Substitutions in a minibinder against a Streptomyces STAS domain-containing protein

The target is a STAS domain-containing protein from Streptomyces.

Target sequence: MTPNPPPFTLTVETHASWCVVRVAGDLDYETCDELVDTVVARLTGCSDLDGPPSDLRLNFAELHSVDSMGLSALLMIRRRTDRAGVRLHLDERPGVLERLLDMTGTLGYLTAPCRHAAGHERPGTG

Starting binder sequence: SHLERVQRLIARASRIANASKNAEFRSVFRILHGVIEAVLGKAETEEELEDAASDMAVIVEELIRDMHIYNN

Folding the sequences together gives this model.
């Protein structure tokens, strides 16, 4: 029961080798930059950590909605994690996100291995 | 350049989507085109723009392939 949509919130859980960012609310034009900035800050080395994590987990269990601007944020995040050698995971994807990723054909790009793993799961030729 | 390549791929995807009687392809193309422009618009240097364009070209190629599979 939620008469108003919950505010957009990001919860960051930092572990020794992985980071979890829980995304709650609406991921859209007004909120997508906050998500990207949060991830970039974690990837570029908070001074309290020995470098970027090995894995970044975006948890969408509390995601209410996502639109094309939200999707653009995920693509920008994928580019940054790939450059940093960080594995990106899109956990607990609700149906609205699953359908958007499937419809646009972007799930494979977002979940592909990092560049140092190139070539072992190449789609295409048989 | 990668930017020129992604622009050509977008134009090709547009023609395929618009030629389809399936209105969903036009909607998907509009969404993906907007997403790509947003990503490219965030690039602050020519090097960043070329790198982003290289990645976006991969995504557009996937869309084109998916539309061809469905239509054929």
């Amino acid at each position: 029961m939620t008469p108003n949509p919950p505010p957009f919130t990001l919860t960051v859980e930092t572990h020794a080798s992985w980071c979890v960012v829980r995304v709650a609310g609406d991921l859209d034009y007004e909120t997508c930059d906050e998500l990207v900035d949060t991830v970039v800050a974690r990837l570029t080395g908070c001074s309290d950590l020995d470098g970027p994590p090995s894995d970044l987990r975006l948890n969408f269990a509390e995601l209410h909605s996502v639109d094309s601007m939200g999707l653009s944020a995920l693509l920008m995040i994928r580019r940054r994690t790939d450059r940093a050698g960080v594995r990106l995971h899109l956990d607990e994807r609700p149906g609205v996100l699953e359908r958007l990723l499937d419809m646009t054909g972007t799930l494979g790009y977002l979940t592909a291995p990092c560049r140092h793993a190139a070539g072992h799961e190449r789609p295409g030729t048989g | 350049s990668h930017l020129e390549r992604v622009q050509r791929l977008i134009a090709r995807a547009s023609r395929i989507a618009n030629a389809s009687k399936n209105a969903e392809f036009r909607s998907v193309f509009r969404i993906l085109h907007g997403v790509i422009e947003a990503v490219l618009g965030k690039a602050e240097t020519e090097e960043e723009l070329e790198d982003a364009a290289s990645d976006m070209a991969v995504i557009v190629e996937e869309l084109i392939r998916d539309m061809h599979i469905y239509n054929n």

All structures here are computed, and every statement about binding is a prediction drawn from a modeled interface rather than a measurement.

The first design changes the starting binder, our initial baseline, by p.Val35Leu + p.Asp51Trp + p.Ala52Asp. Val35, on helix 2, sits against target Ser68, Leu71, Ser72 and Leu75. On helix 3, Asp51 forms a salt bridge with target Arg79, which Ala52 grazes. This design is expected to be a much weaker binder, and it cannot be placed reliably on the target. Crowding at position 35 and loss of the salt bridge are both plausible causes, but their effects cannot be separated.

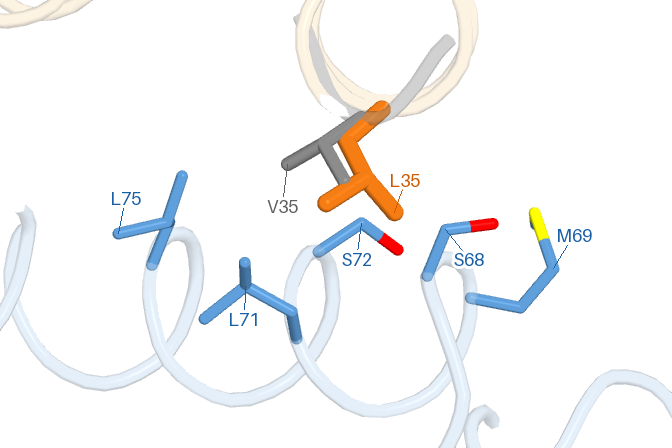
The p.Val35Leu substitution is overlaid on the starting pose beside target Ser68, Met69, Leu71, Ser72 and Leu75, with the old side chain gray, the new one orange and target residues blue. The close-ups each come from a single predicted structure, whose polar contacts are dashed; the text goes by what most predictions agree on, which may be fewer bonds.

Next is p.Asp55Tyr, on helix 3. The aspartate lies against target Arg79 and Tyr109, forming a salt bridge with the first and a hydrogen bond with the second. The predicted effect is strongly negative, with no dependable bound structure. Tyrosine removes the charge, and its ring is probably too bulky for this space.

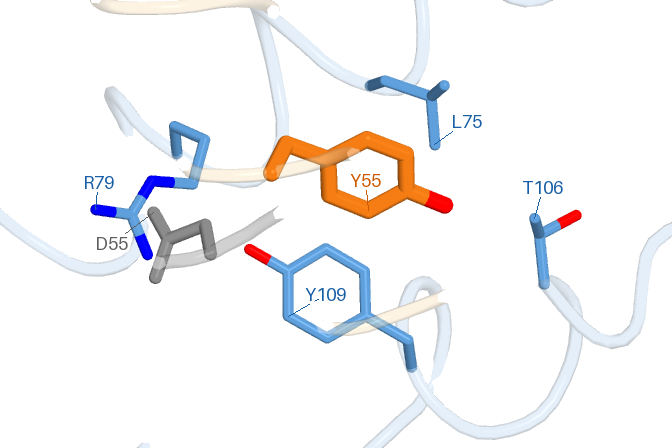
Binder p.Asp55Tyr is shown with target Leu75, Arg79, Thr106 and Tyr109.

In p.Leu32Asp, the residue replaced is a helix 2 leucine that only brushes target Thr104 and Thr106. The design comes out far behind in the prediction and yields no convincing complex. Such light contacts hardly explain the loss. The aspartate may put a charge in a sheltered spot or disturb the binder's own packing.

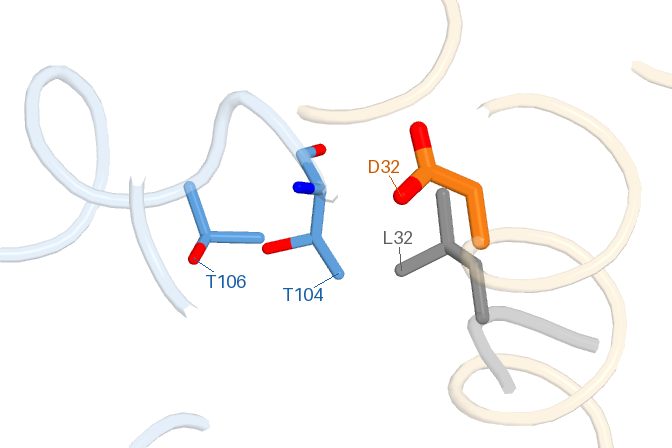
Binder p.Leu32Asp appears beside target Thr104 and Thr106.

The substitution p.Val35Ala shortens the side chain facing target Ser68, Leu71, Ser72 and Leu75. It is predicted to strengthen binding greatly, and this design becomes the baseline. Ala35 rests against target Leu71 and Ser72, and its backbone hydrogen-bonds to Ser68. Elsewhere, binder Val28 reaches target Thr104, binder Ile31 meets target Leu100, and binder Asp55 adds a salt bridge to target Arg115. These scattered gains suggest that the smaller residue lets the whole binder settle closer.

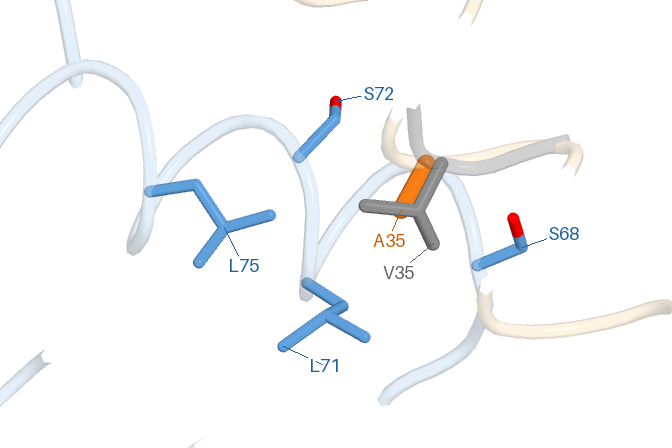
Binder p.Val35Ala faces target Ser68, Leu71, Ser72 and Leu75.

With p.Ala35His, an imidazole ring replaces the alanine's small contact with target Leu71 and Ser72, beside the backbone bond to Ser68. A far weaker binder is expected, and no trustworthy pose emerges. Together with the valine and leucine designs, this suggests there is room for little more than a methyl group, and Ala35 stays.

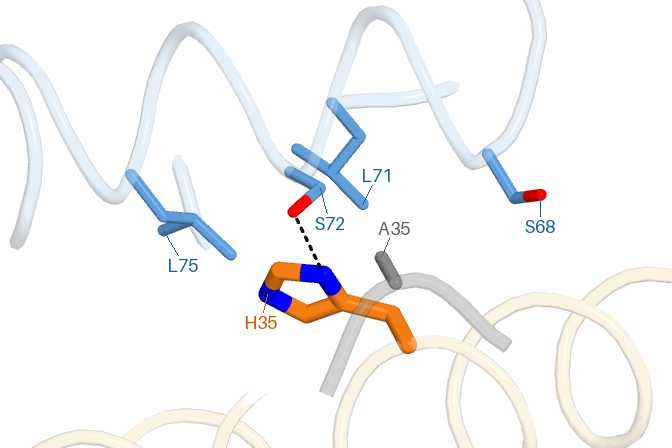
Binder p.Ala35His is drawn among target Ser68, Leu71, Ser72 and Leu75.

On helix 3, p.Val58Met replaces a valine that has no consistent contact with the target. The predicted effect is positive, so Met58 joins the baseline. The methionine just grazes target Arg115, while binder Glu62 now lies against target Gly105. These contacts are a thin explanation, and methionine's greater preference for a helix may also contribute.

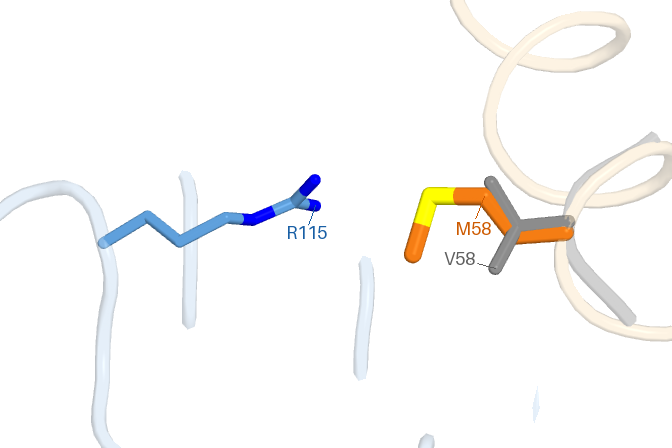
Binder p.Val58Met is shown near target Arg115.

The next design carries p.Lys42Asn. This helix 2 lysine makes a salt bridge with target Asp33 and leans on target Met76. Predicted binding is essentially unchanged, and the baseline keeps its lysine. Asn42 retains the Met76 contact, but the salt bridge goes, as does the contact of binder Glu62 with target Gly105. Neither appears to be essential.

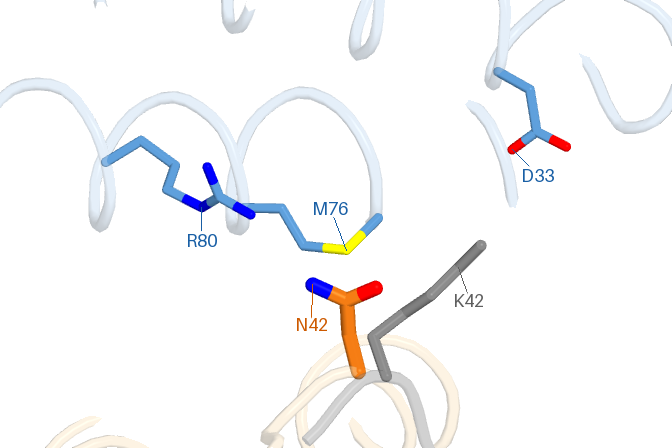
Binder p.Lys42Asn appears with target Asp33, Met76 and Arg80.

Three positions change in p.Gly34Asn + p.Asp55Ala + p.Leu63Phe. Gly34 skims target Ser68, and Leu63 skims target Met103 and Thr104. Asp55 pairs with target Arg79 and Arg115 and hydrogen-bonds to Tyr109. The design comes out about level in the prediction and is not carried forward. Asn34 adds little, and Ala55 keeps only its packing against target Tyr109. Phe63 settles on target Met103 and Thr104, and binder Met56 reaches target Leu75, but binder Ile31 and Ala35 lose their backbone bonds to target Ser68. Added nonpolar contact may offset the lost polar interactions, though no substitution is isolated here.

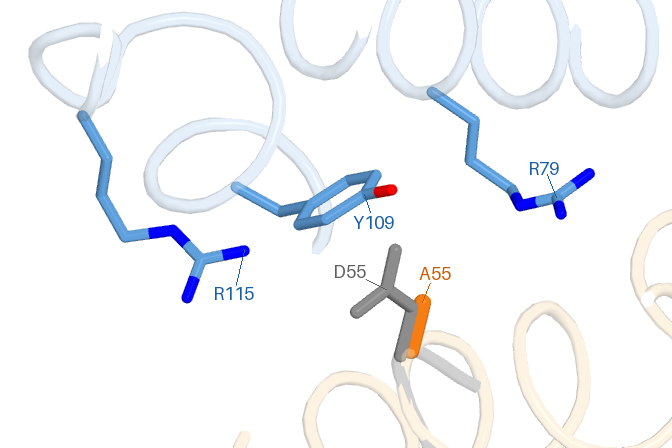
Binder p.Asp55Ala is shown with target Arg79, Tyr109 and Arg115.

Another combination is p.Glu24Val + p.Ala38Leu + p.Ile59Leu. In the baseline, Glu24 touches target Met103, Ala38 touches target Met69, and Ile59 lies on target Leu75 and Tyr109. The predicted effect is neutral, leaving the baseline in place. Leu38 adds target Ser72 to its contacts and Leu59 adds target Thr106, whereas Val24 loses steady contact. Binder Leu32 and Glu62 also come away from target Thr104 and Gly105, respectively. The gains and losses may simply cancel.

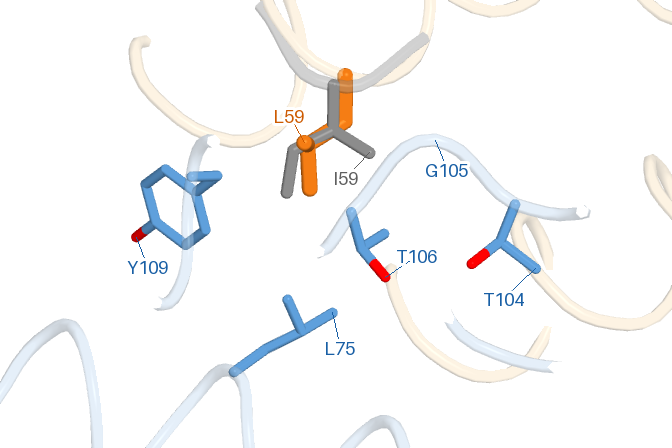
Binder p.Ile59Leu is drawn with target Leu75, Thr104, Gly105, Thr106 and Tyr109.

In p.Lys42Asp + p.Leu63Ala + p.Asp66Lys, two charges are reversed and a leucine is trimmed. Lys42 engages target Asp33 and Met76. On helix 3, Leu63 brushes target Met103 and Thr104, and Asp66 brushes target Asp102 and Gly105. This design comes out ahead in the prediction, and all three substitutions enter the baseline. Lys66 lies against target Asp102 in a salt bridge, Asp42 keeps only target Met76, and Ala63 lightly touches target Thr104 and Gly105. Binder Glu24 gains a salt bridge with target Arg99 and binder Phe25 meets target Met103, while binder Ala52 eases off target Arg79. Turning a likely repulsion at Asp102 into an attraction is a reasonable explanation, but the credit belongs to the set.

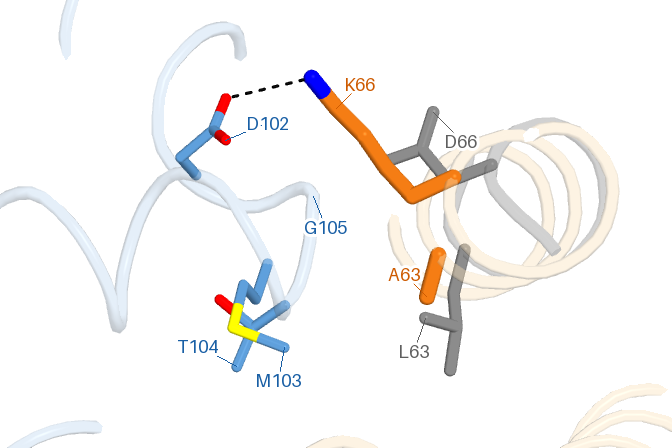
Binder p.Asp66Lys + p.Leu63Ala is shown beside target Asp102, Met103, Thr104 and Gly105.

Back on helix 2, p.Gly34Lys adds a long side chain where glycine scarcely meets target Ser68. The design is expected to bind about as well as the baseline and is not kept. Lys34 does rest against that serine, but the contact is probably too exposed to matter.

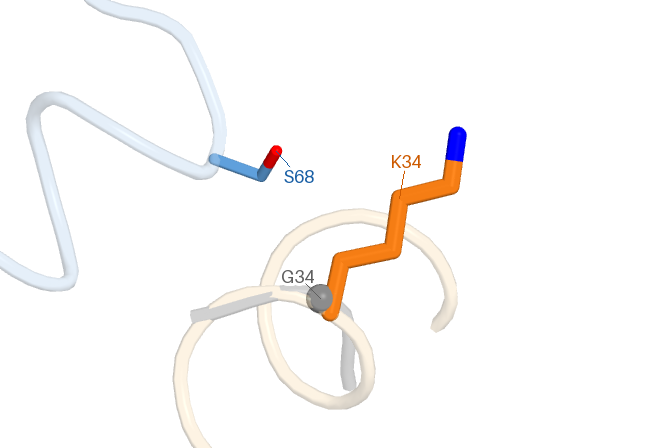
Binder p.Gly34Lys appears next to target Ser68.

One turn away, p.Arg30Thr replaces an arginine with no lasting target contact. The prediction shows no real change, so the arginine stays. Thr30 only grazes target Ser68, consistent with a position that mostly faces solvent.

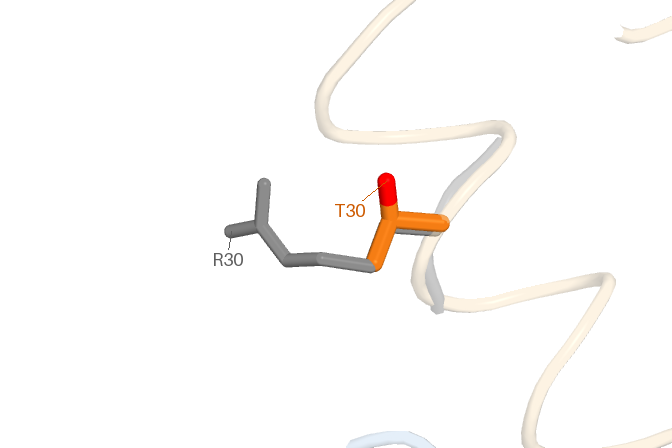
Binder p.Arg30Thr is shown with no target residue close enough to draw.

The design p.Ala52Trp + p.Ile59Gln + p.Ala63Gln alters one face of helix 3. Ala52 brushes target Arg79, Ile59 sits on target Leu75 and Tyr109, and Ala63 brushes target Thr104 and Gly105. The combination is predicted to weaken binding sharply, and the baseline holds. Trp52 lies against target Arg79 and Tyr109 and hydrogen-bonds to the tyrosine, which binder Met56 also reaches. However, binder Asp51 and Asp55 both lose their salt bridges to target Arg79, and Asp55 loses its hydrogen bond to Tyr109. Gln59 gives up target Leu75, and Gln63 makes only glancing contacts. The tryptophan may displace the polar network, and glutamine may suit the nonpolar patch poorly, but neither can be blamed alone.

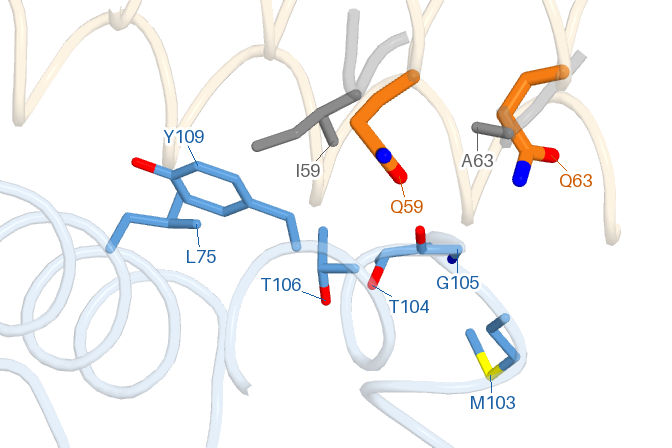
Binder p.Ile59Gln + p.Ala63Gln is drawn with target Leu75, Met103, Thr104, Gly105, Thr106 and Tyr109.

In a binder loop, p.Asn22Val changes a residue that just reaches target Met103. The predicted effect is negligible, and the substitution is not retained. Val22 has no steady contact, and there was apparently little to lose.

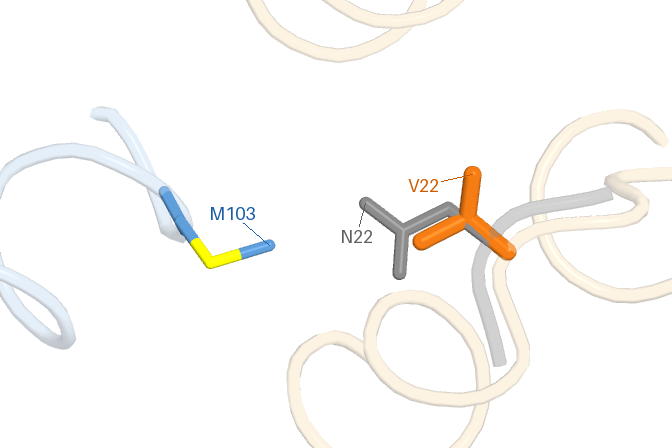
Binder p.Asn22Val is shown with target Met103.

With p.Ala63Pro, the change falls on the alanine that skims target Thr104 and Gly105. This design is expected to be a weaker binder, so Ala63 remains. Pro63 does press against Thr104, but proline lacks the amide hydrogen a helix needs and probably distorts helix 3 near binder Lys66.

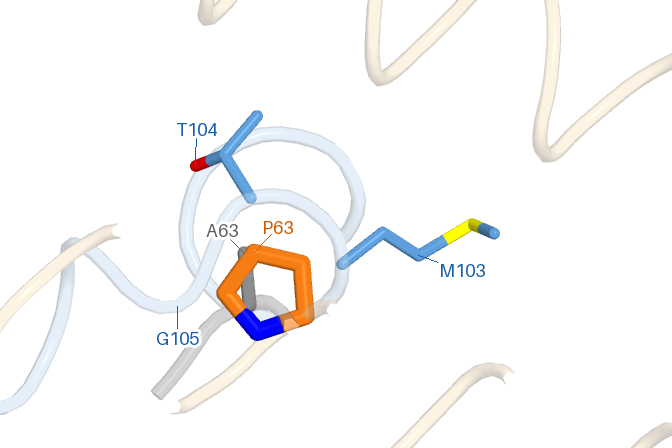
Binder p.Ala63Pro appears beside target Met103, Thr104 and Gly105.

The substitution p.Arg30Glu reverses the charge of a residue that stands clear of the target. It comes out even with the baseline in the prediction and is not adopted. Glu30 makes no steady contact either, which again points to a permissive surface position.

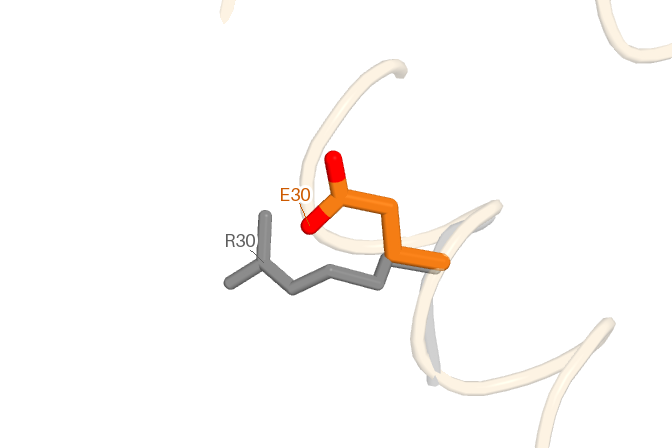
Binder p.Arg30Glu is drawn alone, with no target residue in range.

The best design overall carries p.Val35Ala + p.Lys42Asp + p.Val58Met + p.Leu63Ala + p.Asp66Lys. It is expected to be a much stronger binder than the start, and its interface is modeled with confidence.

Final binder sequence: SHLERVQRLIARASRIANASKNAEFRSVFRILHGAIEAVLGDAETEEELEDAASDMAMIVEEAIRKMHIYNN

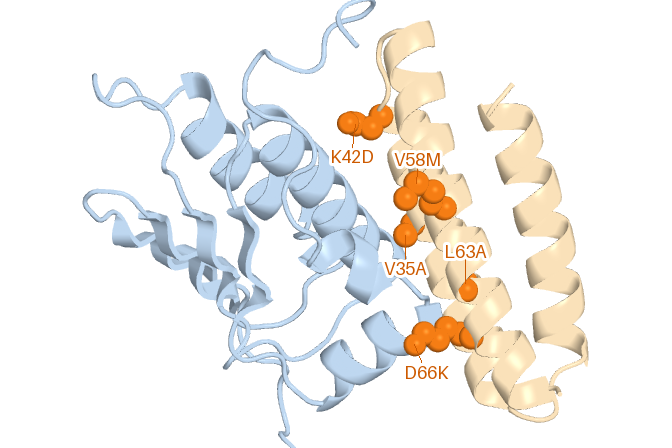
The whole final complex shows the target in pale blue and the binder in pale orange, with side chains that differ from the start as orange spheres.

The predictions favor a binder whose helix 2 lies close against the target, with alanine at position 35 as the clearest preference. Around it, nonpolar binder residues carry the interface: Ala38 and Val39 cover target Met69, Ser72, Leu75 and Met76, while Phe25, Val28, Ile31 and Leu32 cover target Leu100, Met103 and Thr104. On helix 3, they favor methionine at 58 and appear to prefer isoleucine or leucine at 59, against target Leu75 and Tyr109.

Complementary charges border this patch in the favored design. Binder Asp51 and Asp55 meet target Arg79, with Asp55 also reaching Arg115, binder Glu24 meets target Arg99, and binder Lys66 meets target Asp102. Not every pair is indispensable, since alanine at 55 is tolerated in one combination, and binder positions 22, 30, 34 and 42 accept the alternatives tried. The predictions argue against larger residues at 35, aspartate at 32, tyrosine at 55, proline at 63, and a bulky residue at 52 combined with glutamines at 59 and 63.